The DUF6036 domain-containing protein from Bacteroidota sets a mixed chemical problem. The chosen site is largely greasy, built from methionine, phenylalanine, valine, isoleucine and proline side chains, yet lysines, an arginine and acidic residues sit among them. A binder has to cover the oily patches while finding suitable partners for the charges and for exposed backbone.

The starting point is a 63-residue helical minibinder that makes its main contacts through its first helix. In each round, one or more replacements are made on the running best, the strongest design so far. Both the structures and the binding outcomes here are computed, the outcomes by a model scoring modelled interfaces; nothing has been measured.

Target sequence: MVAFFQKITDVLNQSNIPYMLSGSVAMSIYIVPRATRDFDFIIHLEQKYIDHFVQYFQDGYYCDKDAIQDAVNRRSMFNIIDHASGFKADFVVLKDEAFRLEEFERRKKVDFFDKTIYVVSPEDLLLSKLIWIQDFQSAQQMEDIKNLSAIEQLDWPYITKWIEKLHLKSFNLFEHE
Starting binder sequence: NEIDDRIFIMILVISARLSDFPTEKSKEFEKILEDILNDEDLSEEEKYEKLQELLEEIQKKLQ

Problem: Does the binder bind the target better with S to L at position 19, toward the end of helix 1?

Solution: No, worse, according to the prediction. The binder's S19 only grazes the target's K109, V110 and D111, and the model gives no trustworthy placement for the leucine. A likely reason is polarity: leucine cannot hydrogen bond, and two of those three neighbours are charged. The starting design remains the running best.

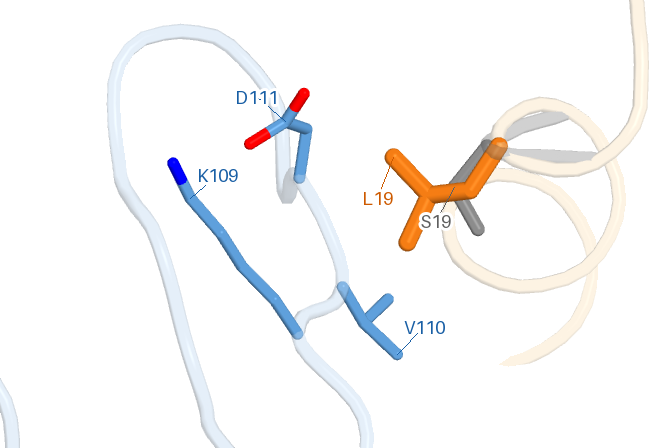
S to L at position 19, laid onto the earlier design's pose, with the old side chain in gray, the new one in orange and the target's K109, V110 and D111 in blue. Dashes in these pictures mark polar contacts in a single prediction; the description keeps to bonds found in a majority of the models.

Problem: With respect to the target, does the variant with E to K at position 30, on helix 2, bind more tightly than the running best?

Solution: Yes, it is predicted to bind more tightly. E30 has no lasting contact with the target, and K30 adds only a faint touch on the target's F113, so contacts explain little. Charge may matter more, since the acidic D111 lies nearby on the target and would not welcome a glutamate. This variant becomes the running best.

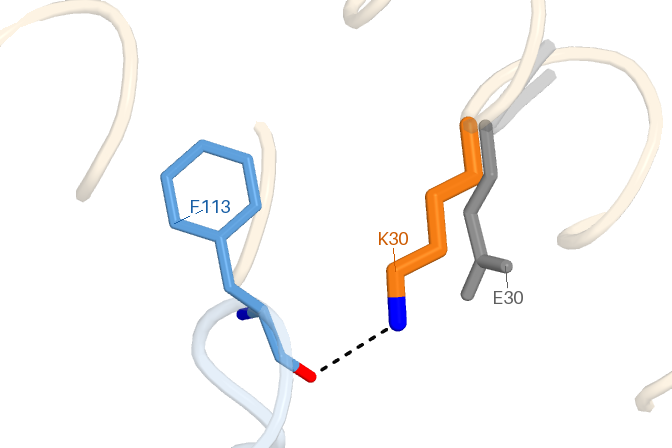
E to K at position 30 of the binder, with the target's F113.

Problem: Would L to T at position 12 together with L to I at position 37 tighten or loosen the grip on the target?

Solution: Loosen it, by a wide margin in the prediction. On helix 1, L12 packs against the target's F5 and F112; on helix 2, L37 rests on F113. Neither new side chain is placed reliably. Threonine is smaller and more polar than leucine, which probably suits two phenylalanines poorly, but the round cannot divide the blame. The running best is unchanged.

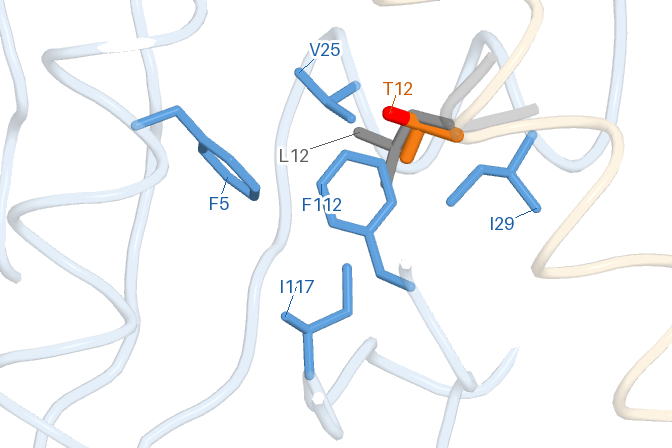
L to T at position 12 of the binder, with the target's F5, V25, I29, F112 and I117.

Problem: I wonder if you could help me understand the effect of three replacements made together, V to A at position 13, S to E at position 19 and E to D at position 40, on how well the binder recognises the target.

Solution: Recognition improves, the model predicts. V13 touches the target's S28, I29 and P33, while A13 keeps only I29. S19 hydrogen bonds through its side chain to the backbone of D111. E19 keeps that bond and also packs on V110, despite placing its negative charge near D111's own. Position 40, in a loop, has no lasting contact either way. Elsewhere, L12 gains I29 and A16 loses it. Glutamate's longer side chain may help by reaching more of the strand, though the three edits cannot be separated. All three are carried forward.

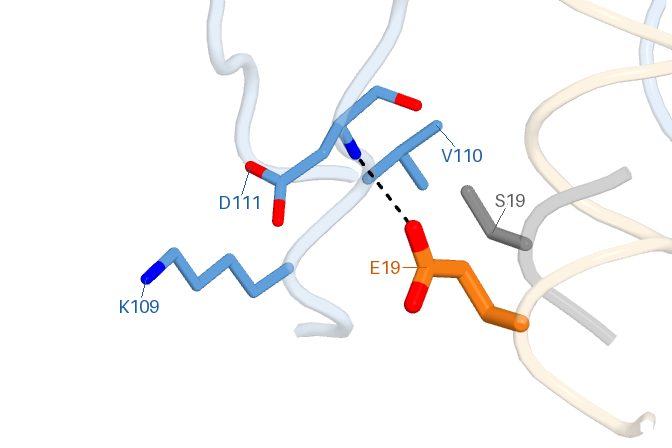
S to E at position 19 of the binder, with the target's K109, V110 and D111.

Problem: Summarise the binding consequence of K to V at position 30 for the target.

Solution: Unaltered binding, or close to it, in the prediction. K30 lightly touches the target's D111; V30 has no steady contact, while nearby L33 picks up F113. Valine, like lysine, lacks glutamate's negative charge, so the earlier gain at this position may owe more to removing that charge than to lysine itself. K30 stays in the running best.

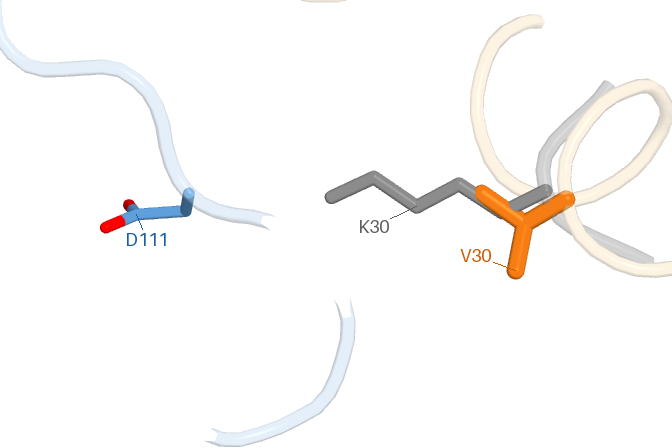
K to V at position 30 of the binder, with the target's D111.

Problem: Does the binder bind the target better with I to E at position 9 and R to Q at position 17, both on helix 1?

Solution: No, far worse by prediction. I9 packs on the target's M1 and P33. E9 instead touches M1, R34 and A35, and hydrogen bonds to T36 and to the backbone of R34, A35 and T36. R17 bonds to the backbone of I29 and Y30 and packs on Y30; Q17 keeps only the bond at I29. The new polar contacts evidently do not rescue the pair, perhaps because a charged side chain has replaced a greasy one. Neither edit is kept.

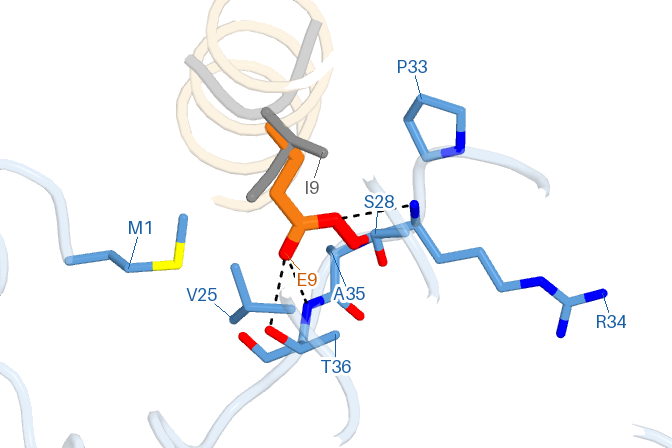
I to E at position 9 of the binder, with the target's M1, V25, S28, P33, R34, A35 and T36.

Problem: With respect to the target, does the variant with M to D at position 10, A to F at position 13 and A to V at position 16 bind more tightly than the running best?

Solution: No; binding is predicted to be far weaker. M10 packs on the target's P33, which D10 hardly reaches. F13 still meets I29, as A13 does. V16 adds I29 and Y30 to the V110 contact of A16. K30 gains a salt bridge with D111, but R17 loses its bond to the backbone of I29. Aspartate's charge is a poor match for proline and may contribute, though the trio hides each edit's share. The running best stands.

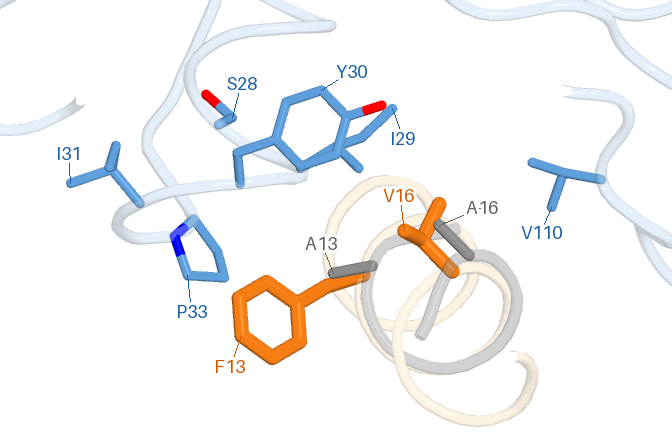
A to V at position 16 and A to F at position 13 of the binder, with the target's S28, I29, Y30, I31, P33 and V110.

Problem: Would D to S at position 5, S to E at position 15 and E to A at position 34 tighten or loosen the grip on the target?

Solution: Loosen it, and heavily, in the model's estimate. D5 packs on the target's M1, S15 skims V110, D111 and F112, and E34, on helix 2, packs on F113. None of the three replacements is placed with confidence. One plausible problem is the negative charge that E15 brings toward the target's D111, but the edits came together. None is adopted.

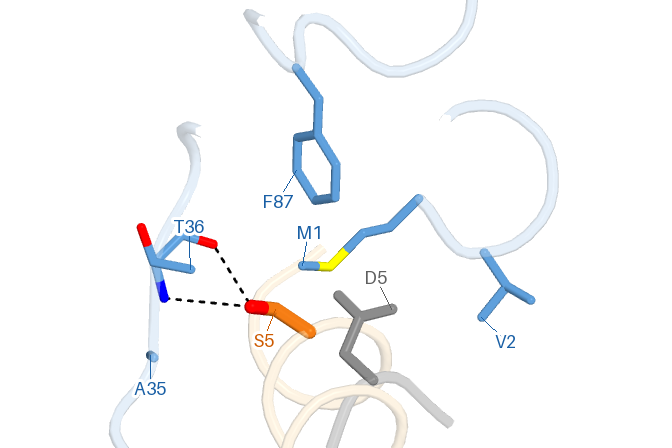
D to S at position 5 of the binder, with the target's M1, V2, A35, T36 and F87.

Problem: I wonder if you could help me understand the effect of A to L at position 13 and E to P at position 34 on how well the binder recognises the target.

Solution: Recognition suffers badly in the prediction. A13 sits against the target's I29 and E34 against F113, and the model cannot place either new residue dependably. Proline tends to disrupt a helix, so P34 may disturb helix 2, yet L13 could equally be at fault. The running best keeps A13 and E34.

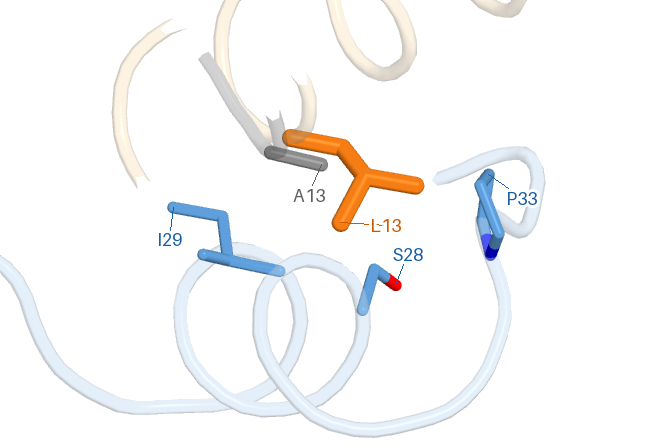
A to L at position 13 of the binder, with the target's S28, I29 and P33.

Problem: Summarise the binding consequence of D to L at position 5 and L to I at position 12 for the target.

Solution: Reduced binding, the model predicts. D5 packs on the target's M1, whereas L5 only brushes V2, T36 and F87. L12 covers F5, I29, F112 and I117; I12 loses F5. The binder's E2 gains a salt bridge with the target's R37, but I9 lets go of P33 and E19 of V110. Those scattered losses may outweigh the one new salt bridge. Both edits are dropped.

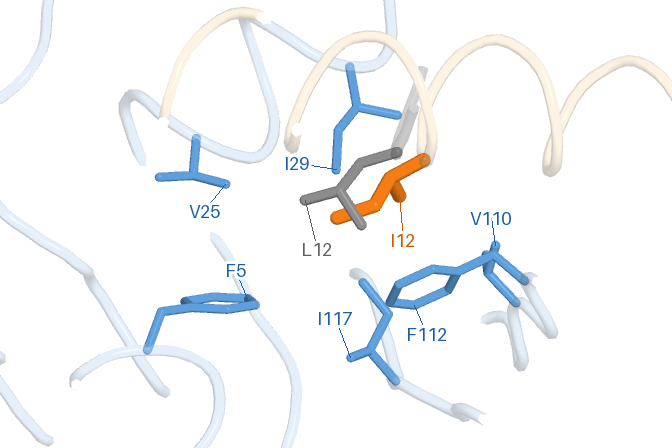
L to I at position 12 of the binder, with the target's F5, V25, I29, V110, F112 and I117.

Problem: Does the binder bind the target better with R to L at position 6 and A to V at position 16, both on helix 1?

Solution: Yes, better, by prediction. R6 has no steady partner, while L6 packs on the target's P33 and R34. A16 touches V110, and V16 extends that contact to I29 and Y30. Added hydrophobic surface at both positions is a reasonable explanation, though the round cannot say which matters more. The pair enters the running best.

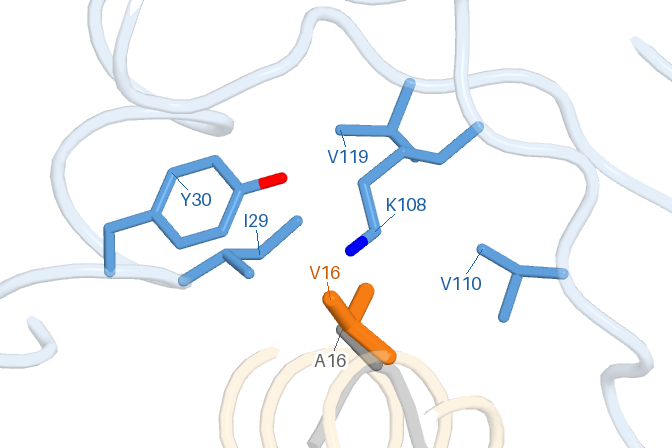
A to V at position 16 of the binder, with the target's I29, Y30, K108, V110 and V119.

Problem: With respect to the target, does the variant with L to M at position 12 and L to F at position 37 bind more tightly than the running best?

Solution: No, predicted binding is essentially unchanged. L12 packs on the target's I29 and F112; M12 covers those and adds F5 and I117. F37 keeps L37's contact with F113. All four side chains are hydrophobic, which probably explains why the exchange is tolerated. The leucines stay.

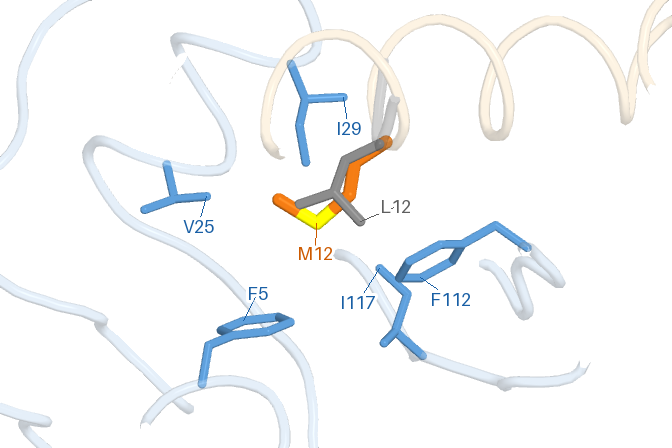
L to M at position 12 of the binder, with the target's F5, V25, I29, F112 and I117.

Problem: Would D to T at position 5, M to F at position 10 and E to Q at position 19 tighten or loosen the grip on the target?

Solution: Loosen it, according to the model. T5 keeps D5's contact with the target's M1 and adds A35, and F10 holds P33 just as M10 does. Q19 still packs on V110 but loses E19's hydrogen bond to the backbone of D111. That lost bond is the clearest deficit and may be the cause, though three edits moved at once. The running best does not change.

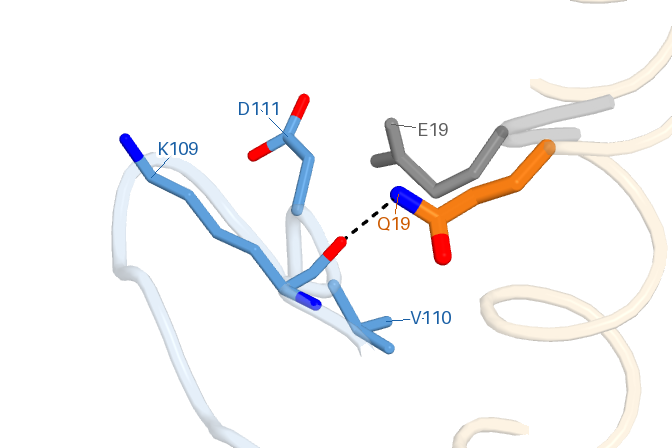
E to Q at position 19 of the binder, with the target's K109, V110 and D111.

Problem: I wonder if you could help me understand the effect of I to A at position 9 and E to Y at position 19 on how well the binder recognises the target.

Solution: Recognition suffers severely, in the prediction. I9 packs on the target's M1, S28 and P33; A9 retains only P33. Y19 packs on K109 and V110 but gives up E19's bond to the backbone of D111. There are gains elsewhere: D5 reaches A35 and forms a salt bridge with R37, and F8 meets F39, while E2 loses A35. Alanine's small size probably leaves greasy surface uncovered, but Y19 may share the blame. I9 and E19 are retained.

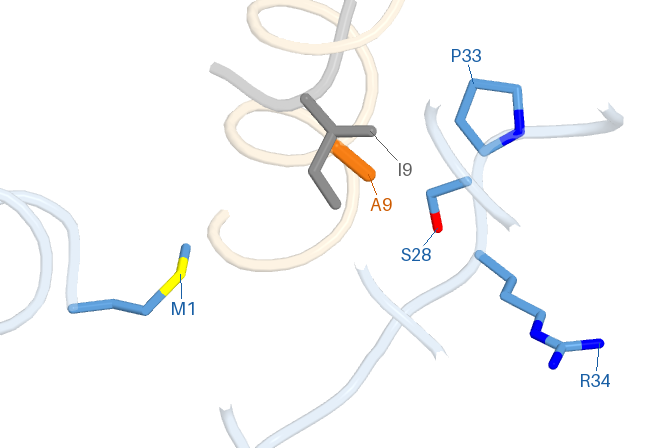
I to A at position 9 of the binder, with the target's M1, S28, P33 and R34.

Problem: Summarise the binding consequence of D to E at position 20, L to V at position 37 and Q to K at position 63 for the target.

Solution: Roughly unaltered binding, as predicted. E20 preserves D20's salt bridge with the target's K108, and V37 preserves L37's contact with F113. At the binder's last residue, Q63 grazes E152 and Q153, while K63 packs on E152 and pairs with its charge. Like has mostly replaced like, and the extra salt bridge brings no visible gain. The running best carries on as before.

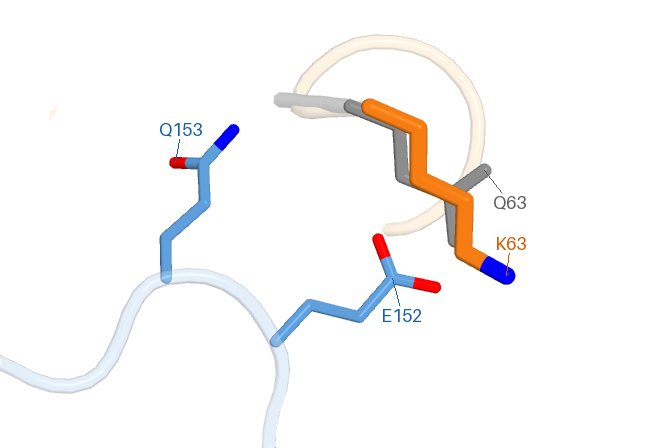
Q to K at position 63 of the binder, with the target's E152 and Q153.

Problem: Does the binder bind the target better with A to V at position 13, made alone?

Solution: No, far worse, the model predicts. V13 keeps the target's I29 and adds P33, and L12 gains F5. Against that, E2 loses A35 and I9 loses S28. The count of contacts does not explain so large a drop; valine's extra bulk may disturb how the helix settles. With no other edit involved, the effect belongs to this position. A13 stays.

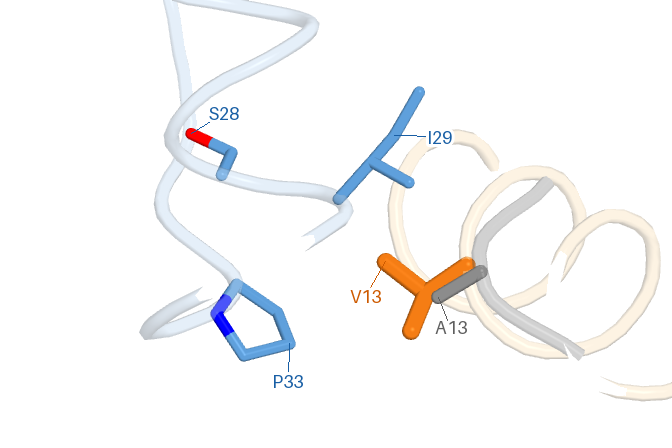
A to V at position 13 of the binder, with the target's S28, I29 and P33.

Problem: With respect to the target, does the variant with S to Y at position 15 and E to Q at position 46 bind more tightly than the running best?

Solution: Yes, it is predicted to bind more tightly. S15 merely skims the target's V110, D111 and F112, whereas Y15 packs firmly on D111, F112 and F113. L12 also gains F5, while V16 loses V110. Position 46, on helix 3, has no lasting contact before or after. An aromatic ring suits a pair of phenylalanines, so tyrosine is the likelier contributor, though E to Q was not tested separately. Both replacements join the running best.

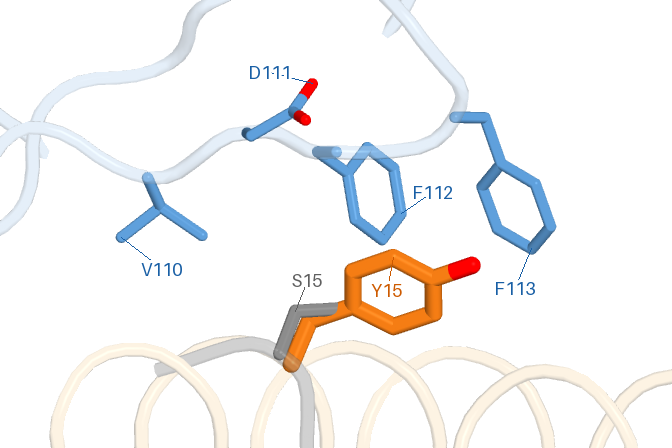
S to Y at position 15 of the binder, with the target's V110, D111, F112 and F113.

Problem: Would E to S at position 24, on helix 2, tighten or loosen the grip on the target?

Solution: Neither, likely; the predicted binding is about the same. E24 has no steady contact with the target, and S24 has none either. A residue this detached has little direct way to influence the interface. E24 remains.

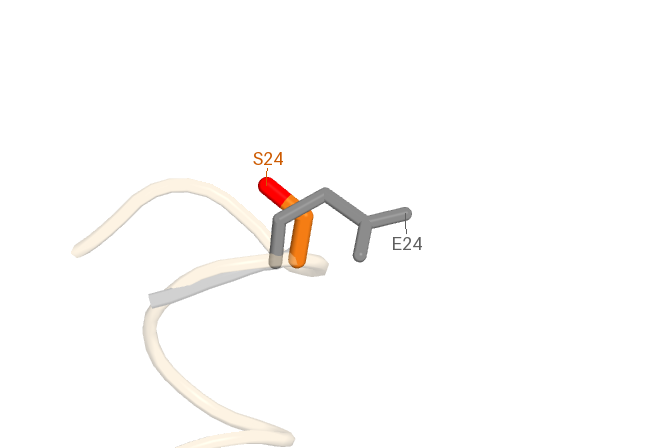
E to S at position 24 of the binder, where no target residue is close enough to be drawn.

Problem: I wonder if you could help me understand the effect of M to A at position 10 and E to V at position 34 on how well the binder recognises the target.

Solution: Recognition looks essentially the same in the prediction. M10 packs on the target's P33, and A10 loses that contact. E34 faintly touches F113, and V34 has no lasting contact. Two contacts vanish without a clear penalty, which suggests that neither adds much in this design, unless the two effects cancel. The running best is kept.

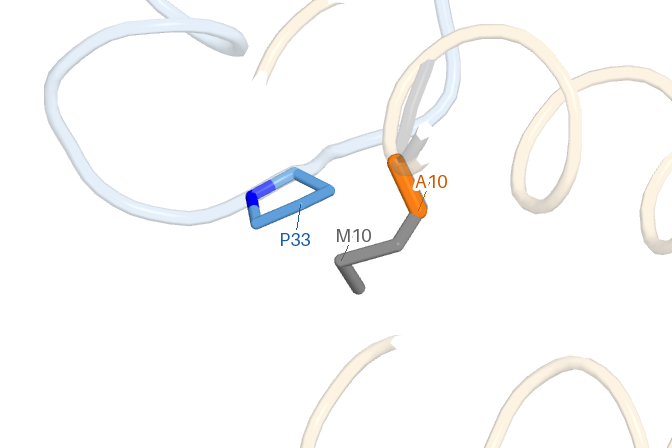
M to A at position 10 of the binder, with the target's P33.

The best design overall is therefore the one reached with Y15 and Q46. Relative to the start it carries R to L at position 6, V to A at 13, S to Y at 15, A to V at 16, S to E at 19, E to K at 30, E to D at 40 and E to Q at 46. It is predicted to bind far better than the starting design, through a confidently modelled interface.

Final binder sequence: NEIDDLIFIMILAIYVRLEDFPTEKSKEFKKILEDILNDDDLSEEQKYEKLQELLEEIQKKLQ

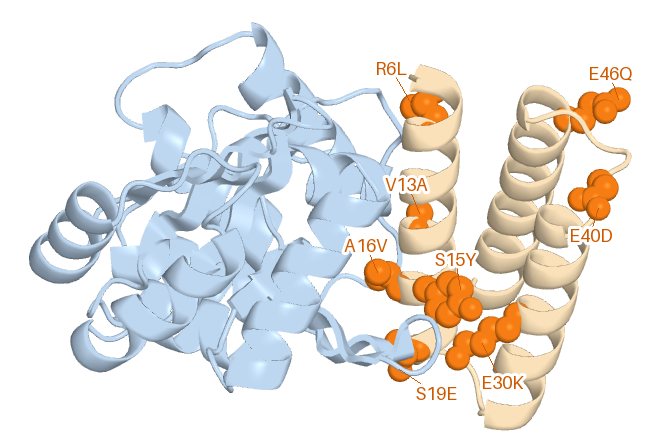
The whole final complex, with the target in pale blue, the binder in pale orange and the side chains that differ from the start as orange spheres.

What does this target want from a binder? The predictions favor a mostly hydrophobic first helix with a few well-placed polar residues. F8, I9, I11 and L12 cover the greasy surface around the target's M1, F5, P33 and F112. Position 9 should probably stay large and greasy, since both rounds that replaced isoleucine there fared far worse, though each had a second edit. Position 12 appears to accept leucine or methionine, while the rounds with threonine or isoleucine lost ground in company.

Position 13 gives the firmest lesson: keep it small. Valine alone is predicted to be far worse than alanine, and the rounds with leucine or phenylalanine agree. Leucine at 6, valine at 16 and tyrosine at 15 all arrived in improving rounds, where they add contacts with P33 and R34, with I29 and Y30, and with the phenylalanines. Valine at 16 also appeared in a losing trio, so its benefit is less certain.

Among polar positions, 19 favors glutamate, which both packs on V110 and bonds to the backbone of D111. Leucine alone is worse there, and glutamine and tyrosine appeared only in losing rounds. R17 looks worth keeping for its bonds to the backbone of I29 and Y30, and an acidic residue at 20 can pair with K108. At position 30, avoid glutamate; lysine and valine are predicted to serve about equally well.

Be cautious about placing new negative charge at positions 9, 10 or 15, and about changing D5, since the rounds that did so all lost ground, always alongside other edits. Position 10 tolerated alanine, and position 24 seems free to vary. Above all, a longer list of contacts is no guarantee: several variants gained contacts and were still predicted to bind less well.